# Antibody changes against a putative citrate lyase acyl carrier protein

The target is the putative citrate lyase acyl carrier protein of Propionibacterium acidifaciens: MSAVNAGSQLSGDVLVEIRSSSSVSVRVISPLGDQAERLIRELVNETLTQRGIDNVRIKILDNAASEWAVRARLATAFRRWREQRAPHD

The starting antibody Fv, numbered sequentially along each chain, is: VH: EVQLVESGGGLVQPGGSLRLSCVASGFTFSDHDMNWVRQAPGKGLEWLSYISSSGLASYYADSVKGRFTISRDNAKNSMYLQMNSLRAEDTAVYYCVRDLEVDRGGYINAPLDSWGQGTLVTVSS VL: DIVMTQSPLSLPVTPGEPASISCRSSQSIISNGNSVLDWYLQKPGQSPQLLIYLVSNRASGVPDRFSGSGSGTDFTLKISRVEAEDVGVYYCMQSTFLRTFGQGTRLEIK

Modelled complex:
């Protein structure tokens, strides 16, 4: 299955990539350092828990996105990922 | 077996340009982030650039930012480094390097698990 | 930039004896609660290879005589009994955002 993407590397944005996987893996890179990466990871883990998802690899390339932008891009990426998986959700 | 094969190195004049290629095999190339690392003769390692698995994002060390461009073509299992405005200090062996894919959640900034054999770039008058 | 400083830069060792290599970062290298500190070995005439990741995890195929430890800004690679095939240059690397290597430690048999 191909990866799905949402967002961009533009300033104030975030690029989210989701792939199907046998387990959960979350990778966050931010030029703003550990605290920003931790906050974004917490948002991702919150979203995974709320949606009951345990079978994805998620890569997040931040460029100083607001929390709202991160949430919006995650929502779009998860919607695209679910649309790729025809009979399920 | 994972293989990364660099090519395109050679002798070039200062101010010149060169394009390096890396061809990957033995793994799903489009699943992995990739890097370039160089080593000047008799010196240590210097990380240069990163490109995301989709090719939508890239980062550069300050020493090469604005002069070097990383790119990839996932259909050809290939990564590239376009090097412009070359200087004598760019003389080095250039390595194509793969990020380790980690299955477990919580892991960040993967280690560099597979390295090519390198290609030599010499910038000299 | 985060500067990684290794000591010693040259380490002659008698085979069968232990060896220890220090790596210090100029600032904290924690990302999501983990110190993102890796070790690489470059044997003579070869490309670098991953040895240890996330301070203390051995990469696949790495013998258990290699161990890593440390926290904060101070990290150590230990070889419990040096063998002839361990000769080469050892590098630490941090990967919090942009990656930086230490200057390298050359291990030689004396």
């Amino acid at each position: 299955m191909s990866a799905v993407n949402a967002g961009s590397q533009l300033s104030g944005d975030v690029l989210v990539e989701i792939r199907s996987s046998s387990s959960v893996s979350v990778r966050v890179i931010s030029p703003l350092g550990d605290q920003a990466e931790r906050l974004i990871r917490e948002l991702v883990n919150e979203t995974l828990t709320q949606r009951g998802i345990d079978n994805v690899r998620i890569k997040i390339l931040d460029n100083a996105a607001s929390e709202w932008a991160v949430r919006a891009r995650l929502a779009t990426a998860f919607r695209r990922w679910r649309e790729q998986r025809a009979p399920h959700d | 077996e994972v293989q990364l094969v660099e090519s395109g190195g050679g002798l070039v004049q200062p101010g010149g340009s060169l394009r390096l290629s890396c061809v990957a095999s033995g793994f799903t190339f489009s699943d992995h982030d990739m890097n370039w690392v160089r080593q000047a003769p008799g010196k240590g390692l210097e990380w240069l650039s990163y490109i995301s698995s989709s090719g939508l994002a890239s980062y550069y060390a300050d020493s090469v930012k604005g002069r070097f461009t990383i790119s990839r073509d996932n259909a050809k299992n290939s990564m590239y480094l376009q090097m412009n405005s070359l200087r004598a200090e760019d003389t080095a062996v250039y390595y194509c390097v793969r990020d380790l894919e980690v299955d477990r959640g919580g892991y960040i900034n993967a280690p560099l698990d597979s390295w090519g054999q390198g290609t030599l770039v010499t910038v000299s008058s | 930039d985060i500067v990684m400083t290794q000591s010693p830069l040259s380490l002659p060792v008698t085979p069968g004896e232990p060896a220890s290599i220090s790596c210090r970062s100029s600032q904290s290298i924690i990302s999501n609660g983990n110190s993102v500190l890796d070790w690489y070995l470059q044997k003579p005439g070869q490309s670098p290879q991953l040895l240890i990741y996330l301070v203390s995890n051995r990469a696949s195929g790495v013998p258990d005589r290699f161990s890593g430890s440390g926290s904060g800004t101070d990290f150590t690679l230990k070889i419990s009994r040096v063998e002839a095939e361990d000769v080469g240059v050892y590098y630490c690397m941090q990967s919090t955002f942009l990656r930086t290597f230490g200057q390298g430690t050359r291990l030689e048999i004396k």

All structures and effects on binding here are computed, not measured.

## VH Asp33 to Asn, VH Gly105 to Asn

Problem: In CDR-H1, Asp33 forms salt bridges with target Arg27 and Lys59. In CDR-H3, Gly105 grazes target Val24 and Ser25. How do two asparagines fare?

Solution: Computed binding drops sharply, and no reliable pose emerges. Neutral Asn cannot form salt bridges, which may matter, but either change could be responsible.

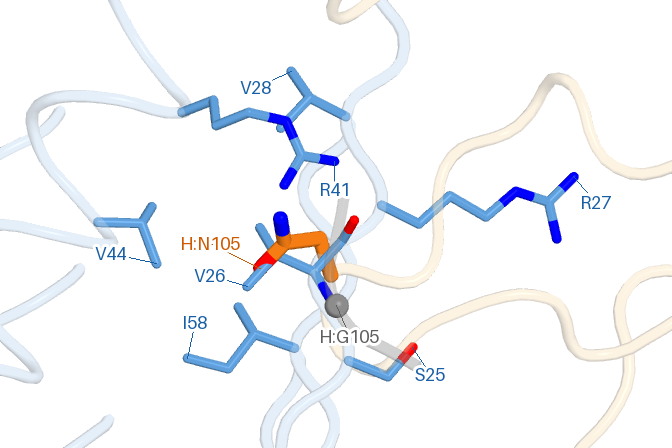
VH Gly105 to Asn, overlaid near target Ser25 and Val26, with old side chains gray, new ones orange and the target blue. Dashes in these pictures mark polar contacts in a single prediction; only those that persist from model to model count as bonds in the text.

## VH Leu56 to Asn, VH Ala57 to Pro

Problem: In CDR-H2, Leu56 rests against target Asn5 and Leu15, and Ala57 against target Gln9 and Leu61. What happens with an amide and a proline?

Solution: The calculation disfavors the mutant and leaves its contacts uncertain. Asn may suit the greasy leucine poorly, and Pro may constrain the loop.

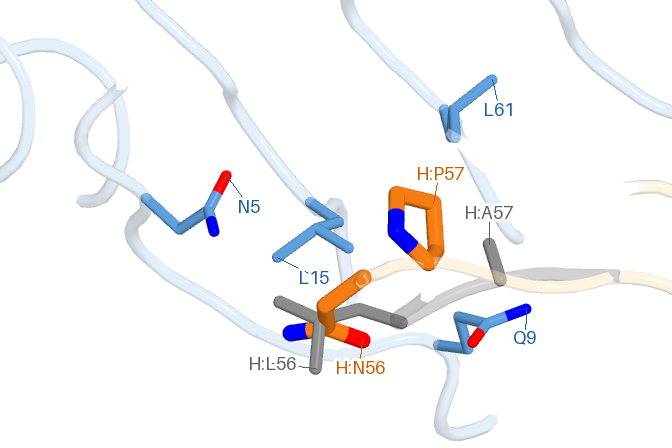
VH Leu56 to Asn and Ala57 to Pro, near target Leu15 and Leu61.

## VH Ser58 to Tyr, VH Tyr59 to Arg, VL Ile30 to Phe, VL Thr96 to Leu

Problem: Ser58 makes a backbone hydrogen bond with target Gln9, and Tyr59 lies against target Ile29. Ile30 and Thr96 skim target Asp34 and Glu37, respectively. What do these replacements do?

Solution: By the model, the mutant is far less likely to bind. Added bulk may crowd the interface, though no dependable structure confirms this.

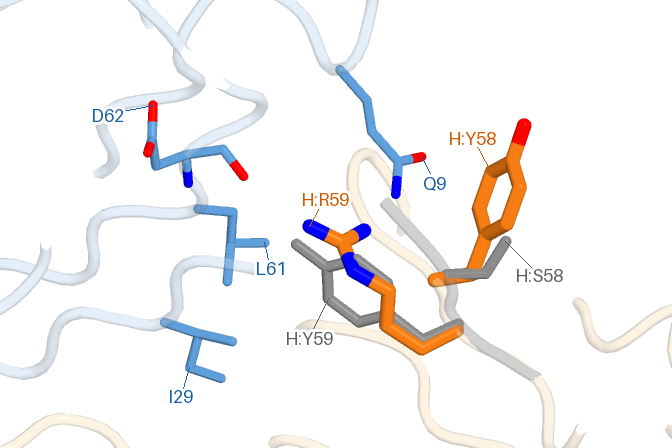
VH Ser58 to Tyr and Tyr59 to Arg, overlaid near target Gln9 and Ile29.

## VH Tyr50 to His, VL Thr96 to Val

Problem: Tyr50 brushes target Leu61, and Thr96, in CDR-L3, brushes target Glu37. Do these light contacts matter?

Solution: The pair is predicted to impair binding severely, with placement unresolved. Such faint contacts do not explain the loss.

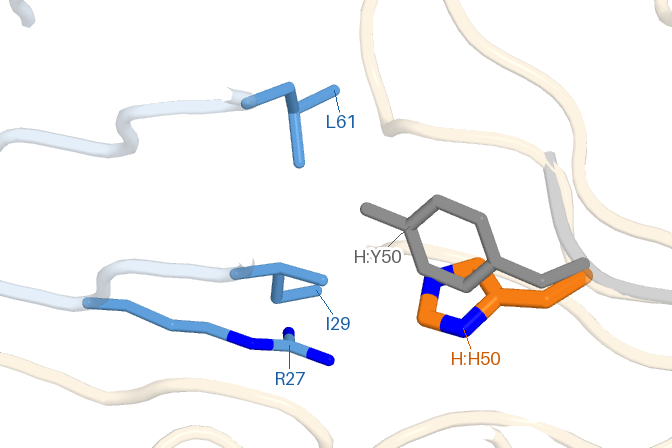
VH Tyr50 to His, overlaid near target Ile29 and Leu61.

## VH Ser52 to Asn, VH Asp99 to Asn, VH Glu101 to Ile, VL Ser31 to Glu

Problem: Ser52 grazes target Leu61. Asp99 and Glu101 form salt bridges with target Arg27 and Arg57, respectively, while Ser31 hydrogen-bonds to target Glu37. What follows from redistributing charge?

Solution: A much weaker binder is expected, and its pose is unclear. Two bridging acids disappear, and the new Glu may repel target Glu37.

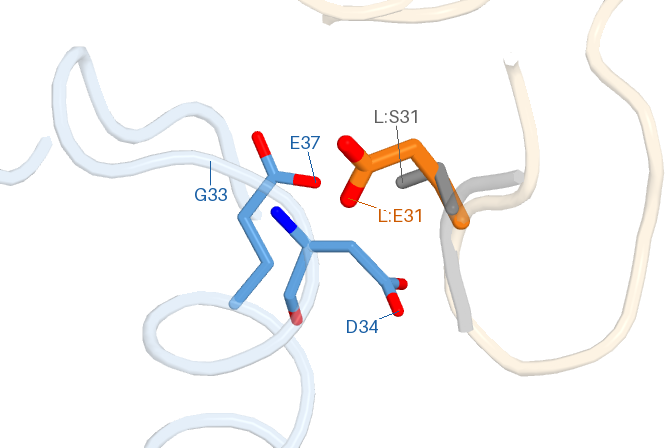
VL Ser31 to Glu, overlaid near target Asp34 and Glu37.

## VH Leu56 to Ser, VH Ala57 to Tyr

Problem: These residues cover target Leu15 and Leu61, along with target Asn5 and Gln9. What if one shrinks and the other grows?

Solution: Computed binding goes down, without a trustworthy pose. Ser may give up nonpolar contact, or Tyr's hydroxyl may fit poorly.

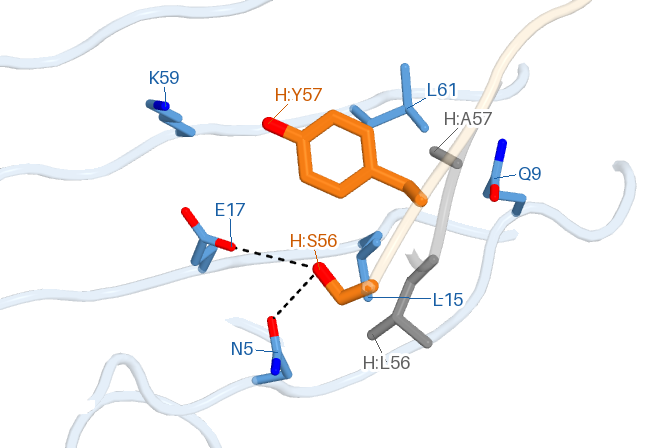
VH Leu56 to Ser and Ala57 to Tyr, near target Leu15 and Leu61.

## VH Glu101 to Lys, VH Tyr107 to Asn

Problem: Glu101 pairs with target Arg57, and Tyr107 lightly touches target Val26 and Arg27. How does CDR-H3 take a charge reversal and a lost ring?

Solution: The calculation strongly disfavors this mutant and cannot place it reliably. Repulsion between Lys and target Arg57 is one plausible cause.

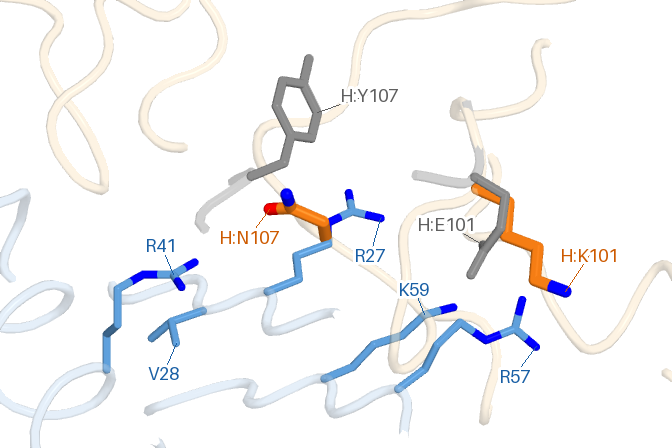
VH Glu101 to Lys and Tyr107 to Asn, overlaid near target Arg27 and Arg57.

## VH Leu56 to Val, VH Tyr107 to Asp

Problem: Leu56 contacts target Asn5 and Leu15, while Tyr107 skims target Val26 and Arg27. What do a shorter hydrophobe and an acid bring?

Solution: Predicted binding stays about level, so the parent is retained. Val keeps both contacts, Asp forms a salt bridge with target Arg41, and VH Tyr59 gains contact with target Leu61. VH Asp99 loses its bridge to target Arg27, so gains and losses may cancel.

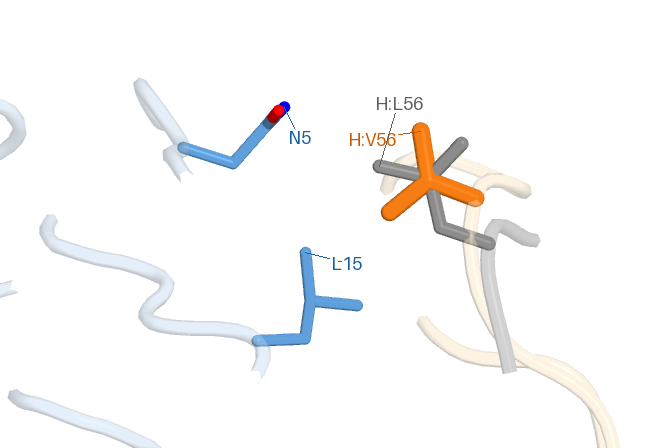
VH Leu56 to Val, beside target Asn5 and Leu15.

## VH Gly105 to Ser, VL Ser31 to Tyr

Problem: Gly105 brushes target Val24 and Ser25, and Ser31, in CDR-L1, hydrogen-bonds to target Glu37. What happens when both grow?

Solution: Binding becomes far less likely by the model, and the contacts are undetermined. Tyr may be too long for Ser's hydrogen bond, or CDR-H3 may need glycine's flexibility.

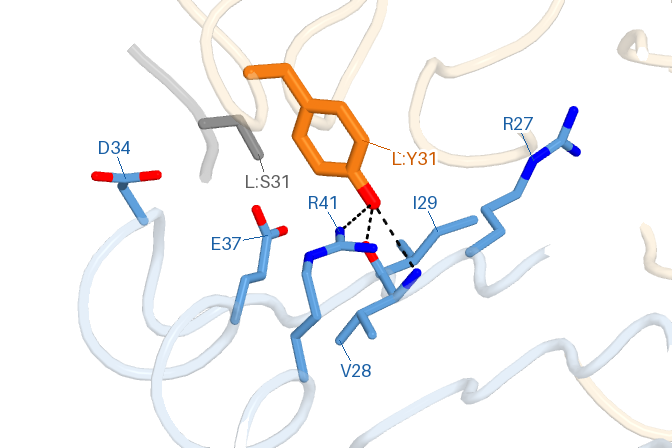
VL Ser31 to Tyr, near target Asp34 and Glu37.

## VH Glu101 to Tyr, VH Gly106 to Trp

Problem: Glu101 bridges to target Arg57, and Gly106 grazes target Val26. How do two aromatics compare?

Solution: Computed binding is essentially unchanged, and the parent stays. Tyr lies against target Arg57 and hydrogen-bonds to it, while Trp contacts target Arg57 and Lys59. Rings suit these long basic side chains, but the benefit may be offset: VH Asp33 no longer presses against target Lys59, and VH Ser53 loses its hydrogen bond to target Glu17.

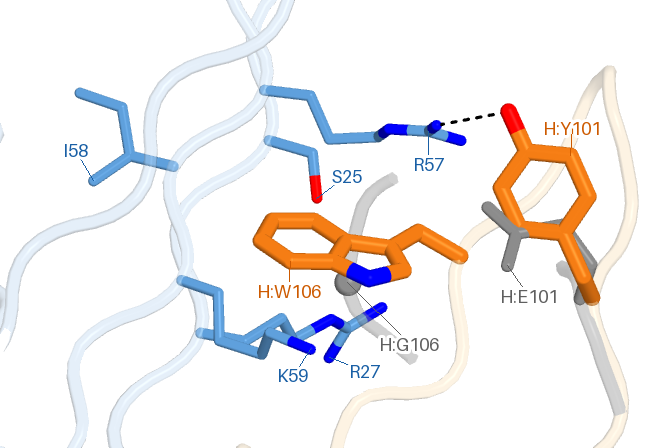
VH Glu101 to Tyr and Gly106 to Trp, near target Arg57 and Lys59.

## VH Ser53 to Gly, VH Ser58 to Thr, VH Gly106 to Lys, VL Ser31 to Asp

Problem: The serines hydrogen-bond to target Glu17, Gln9 (through backbone) and Glu37, in that order. Gly106 skims target Val26. What does replacing all four do?

Solution: A large loss of binding is predicted, with no settled pose. Like charges may contribute, since Asp lands by target acids and Lys near target bases.

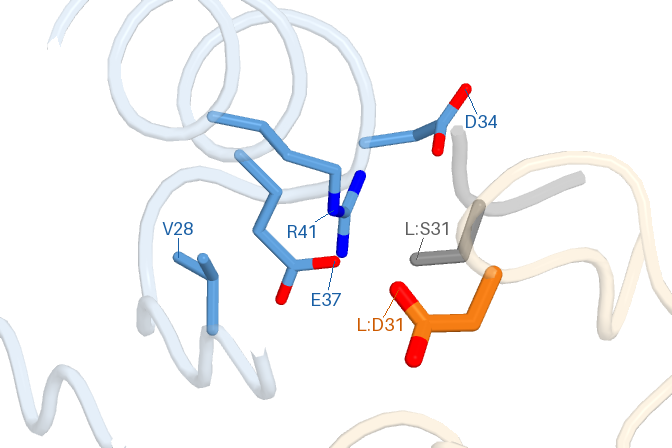
VL Ser31 to Asp, near target Asp34 and Glu37.

## VH Asp103 to His, VL Thr96 to Arg

Problem: Asp103 brushes target Ser23 and Ser25, and Thr96 sits beside target Glu37. What is the effect of a more positive binder?

Solution: The mutant is heavily disfavored by the calculation, its orientation uncertain. The old contacts offer no explanation, although Leu, Val and Arg at VL 96 have now all accompanied large predicted losses.

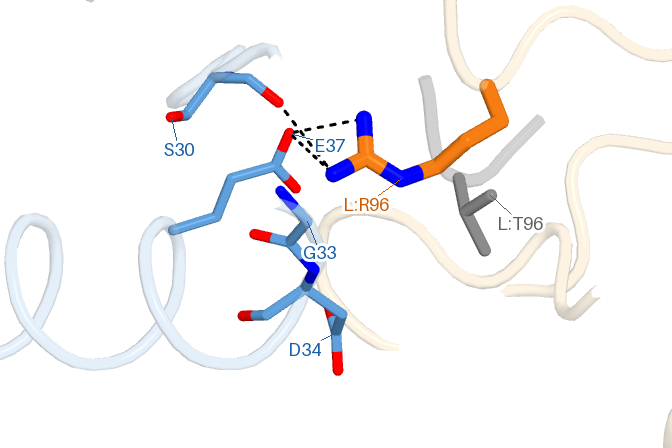
VL Thr96 to Arg, near target Asp34 and Glu37.

## VH Asp33 to Tyr, VH Ser54 to Arg

Problem: Asp33 pairs with target Arg27 and Lys59, and Ser54 grazes target Asn5 and Glu17. How do a ring and a base perform?

Solution: Computed binding falls steeply, leaving no credible pose. As with Asn33, removing the acid beside target Lys59 is a likely contributor.

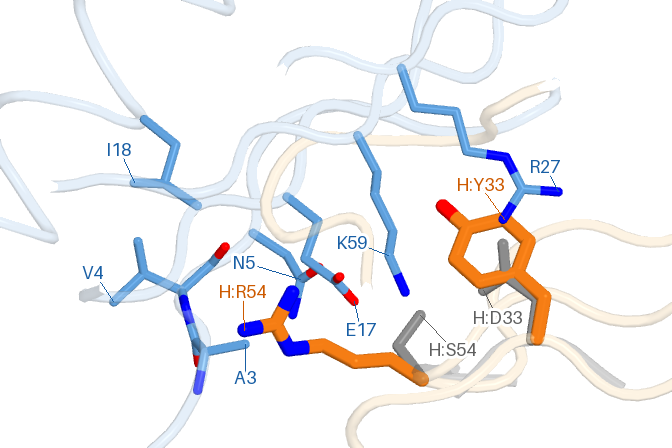
VH Asp33 to Tyr and Ser54 to Arg, overlaid near target Glu17, Arg27 and Lys59.

## VH Asp99 to Pro, VL Arg99 to Lys

Problem: Target Arg27 forms a salt bridge with VH Asp99 and sits near the like-charged VL Arg99. What if both neighbors change?

Solution: The mutant is expected to bind more weakly, and its contacts are unresolved. Lys keeps the positive charge, and Pro may distort CDR-H3. The lost bridge may matter less, since the Val56/Asp107 mutant tolerates its absence.

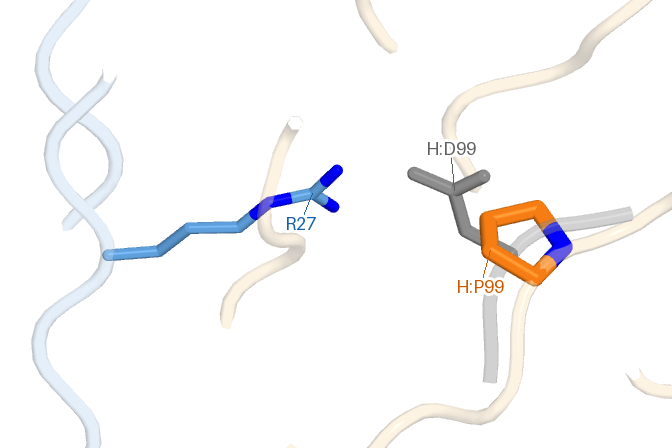
VH Asp99 to Pro, overlaid near target Arg27.

## VH Val102 to Thr, VL Gly33 to Asp

Problem: Val102 makes a backbone hydrogen bond with target Ser25, and Gly33 skims target Asp34. What do a hydroxyl and an acid add?

Solution: The pair is predicted to improve binding, and this mutant becomes the parent. VL Asp33 forms a salt bridge with target Arg41, despite nearby target Asp34. Thr's backbone hydrogen bond goes to target Arg57, and VH Ile108 settles against target Ile29, Lys59 and Leu61.

These gains apparently outweigh the losses: VH Ser30's backbone bond to target Arg19, and VH Asp33's bridge to target Arg27 and close packing with target Lys59. Neither change can be credited alone.

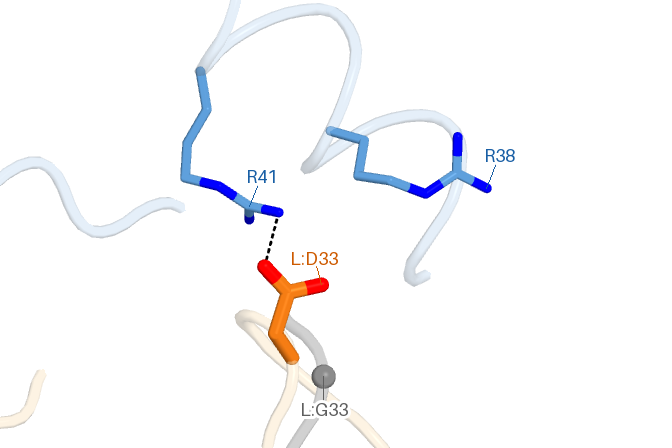
VL Gly33 to Asp, near target Arg38 and Arg41.

## VH Ser30 to Asp, VH Ala57 to Phe, VH Tyr59 to Val, VH Asp103 to Glu

Problem: In the new parent, Ala57 rests on target Gln9. The others touch lightly: Ser30 at target Arg19, Tyr59 at target Gln9, Leu61 and Asp62, and Asp103 at target Ser21 and Arg57. How does this combination fare?

Solution: Computed binding goes up, and all four changes are kept. Phe spreads across target Gln9, Leu15, Leu61, Asp62 and Asn63. Asp30 only grazes target Arg19, and Val59 and Glu103 make no lasting contact. VH Ile108 adds contact with target Val28, and VL Phe97 with target Ser30.

Phe covering the leucines is the likeliest reason, though it is never tested alone. The earlier Tyr57 differs by a hydroxyl but also comes with Ser56 and another parent, so the two cannot be compared directly.

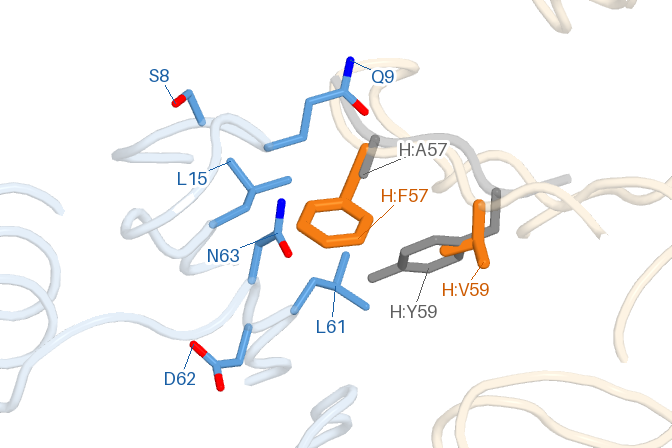
VH Ala57 to Phe and Tyr59 to Val, near target Gln9, Leu15 and Leu61.

## What the predictions favor

The best design is this last mutant, expected to bind far better than the start, with a moderately confident modelled interface: VH: EVQLVESGGGLVQPGGSLRLSCVASGFTFDDHDMNWVRQAPGKGLEWLSYISSSGLFSVYADSVKGRFTISRDNAKNSMYLQMNSLRAEDTAVYYCVRDLETERGGYINAPLDSWGQGTLVTVSS VL: DIVMTQSPLSLPVTPGEPASISCRSSQSIISNDNSVLDWYLQKPGQSPQLLIYLVSNRASGVPDRFSGSGSGTDFTLKISRVEAEDVGVYYCMQSTFLRTFGQGTRLEIK

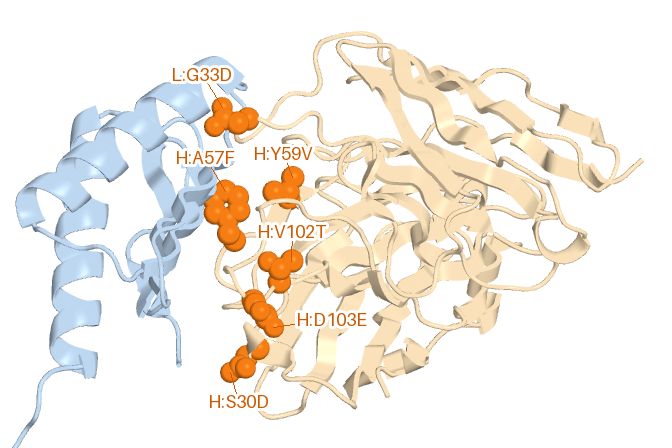
The final complex, with the target pale blue, the binder pale orange and changed side chains as orange spheres.

The predictions favor nonpolar cover for the target's strands: Leu or Val at VH 56 and Phe at VH 57 by target Leu15, with VH Ile108 and VL Phe97 on target Ile29. VH Tyr107 lies against target Arg27.

They also favor acids facing bases, with VH Asp33 at target Lys59 and VL Asp33 at target Arg38 and Arg41. Hydrogen bonds complete the interface, from VL Ser31 to target Glu37, VL Asn32 to target Val28 and Arg41, and VH Ser58 to target Gln9.

Changes to avoid, tentatively because none is isolated, include removing VH Asp33, putting polar residues at VH 56, placing acids or bulk at VL 31, and replacing VH Gly105 or VL Thr96.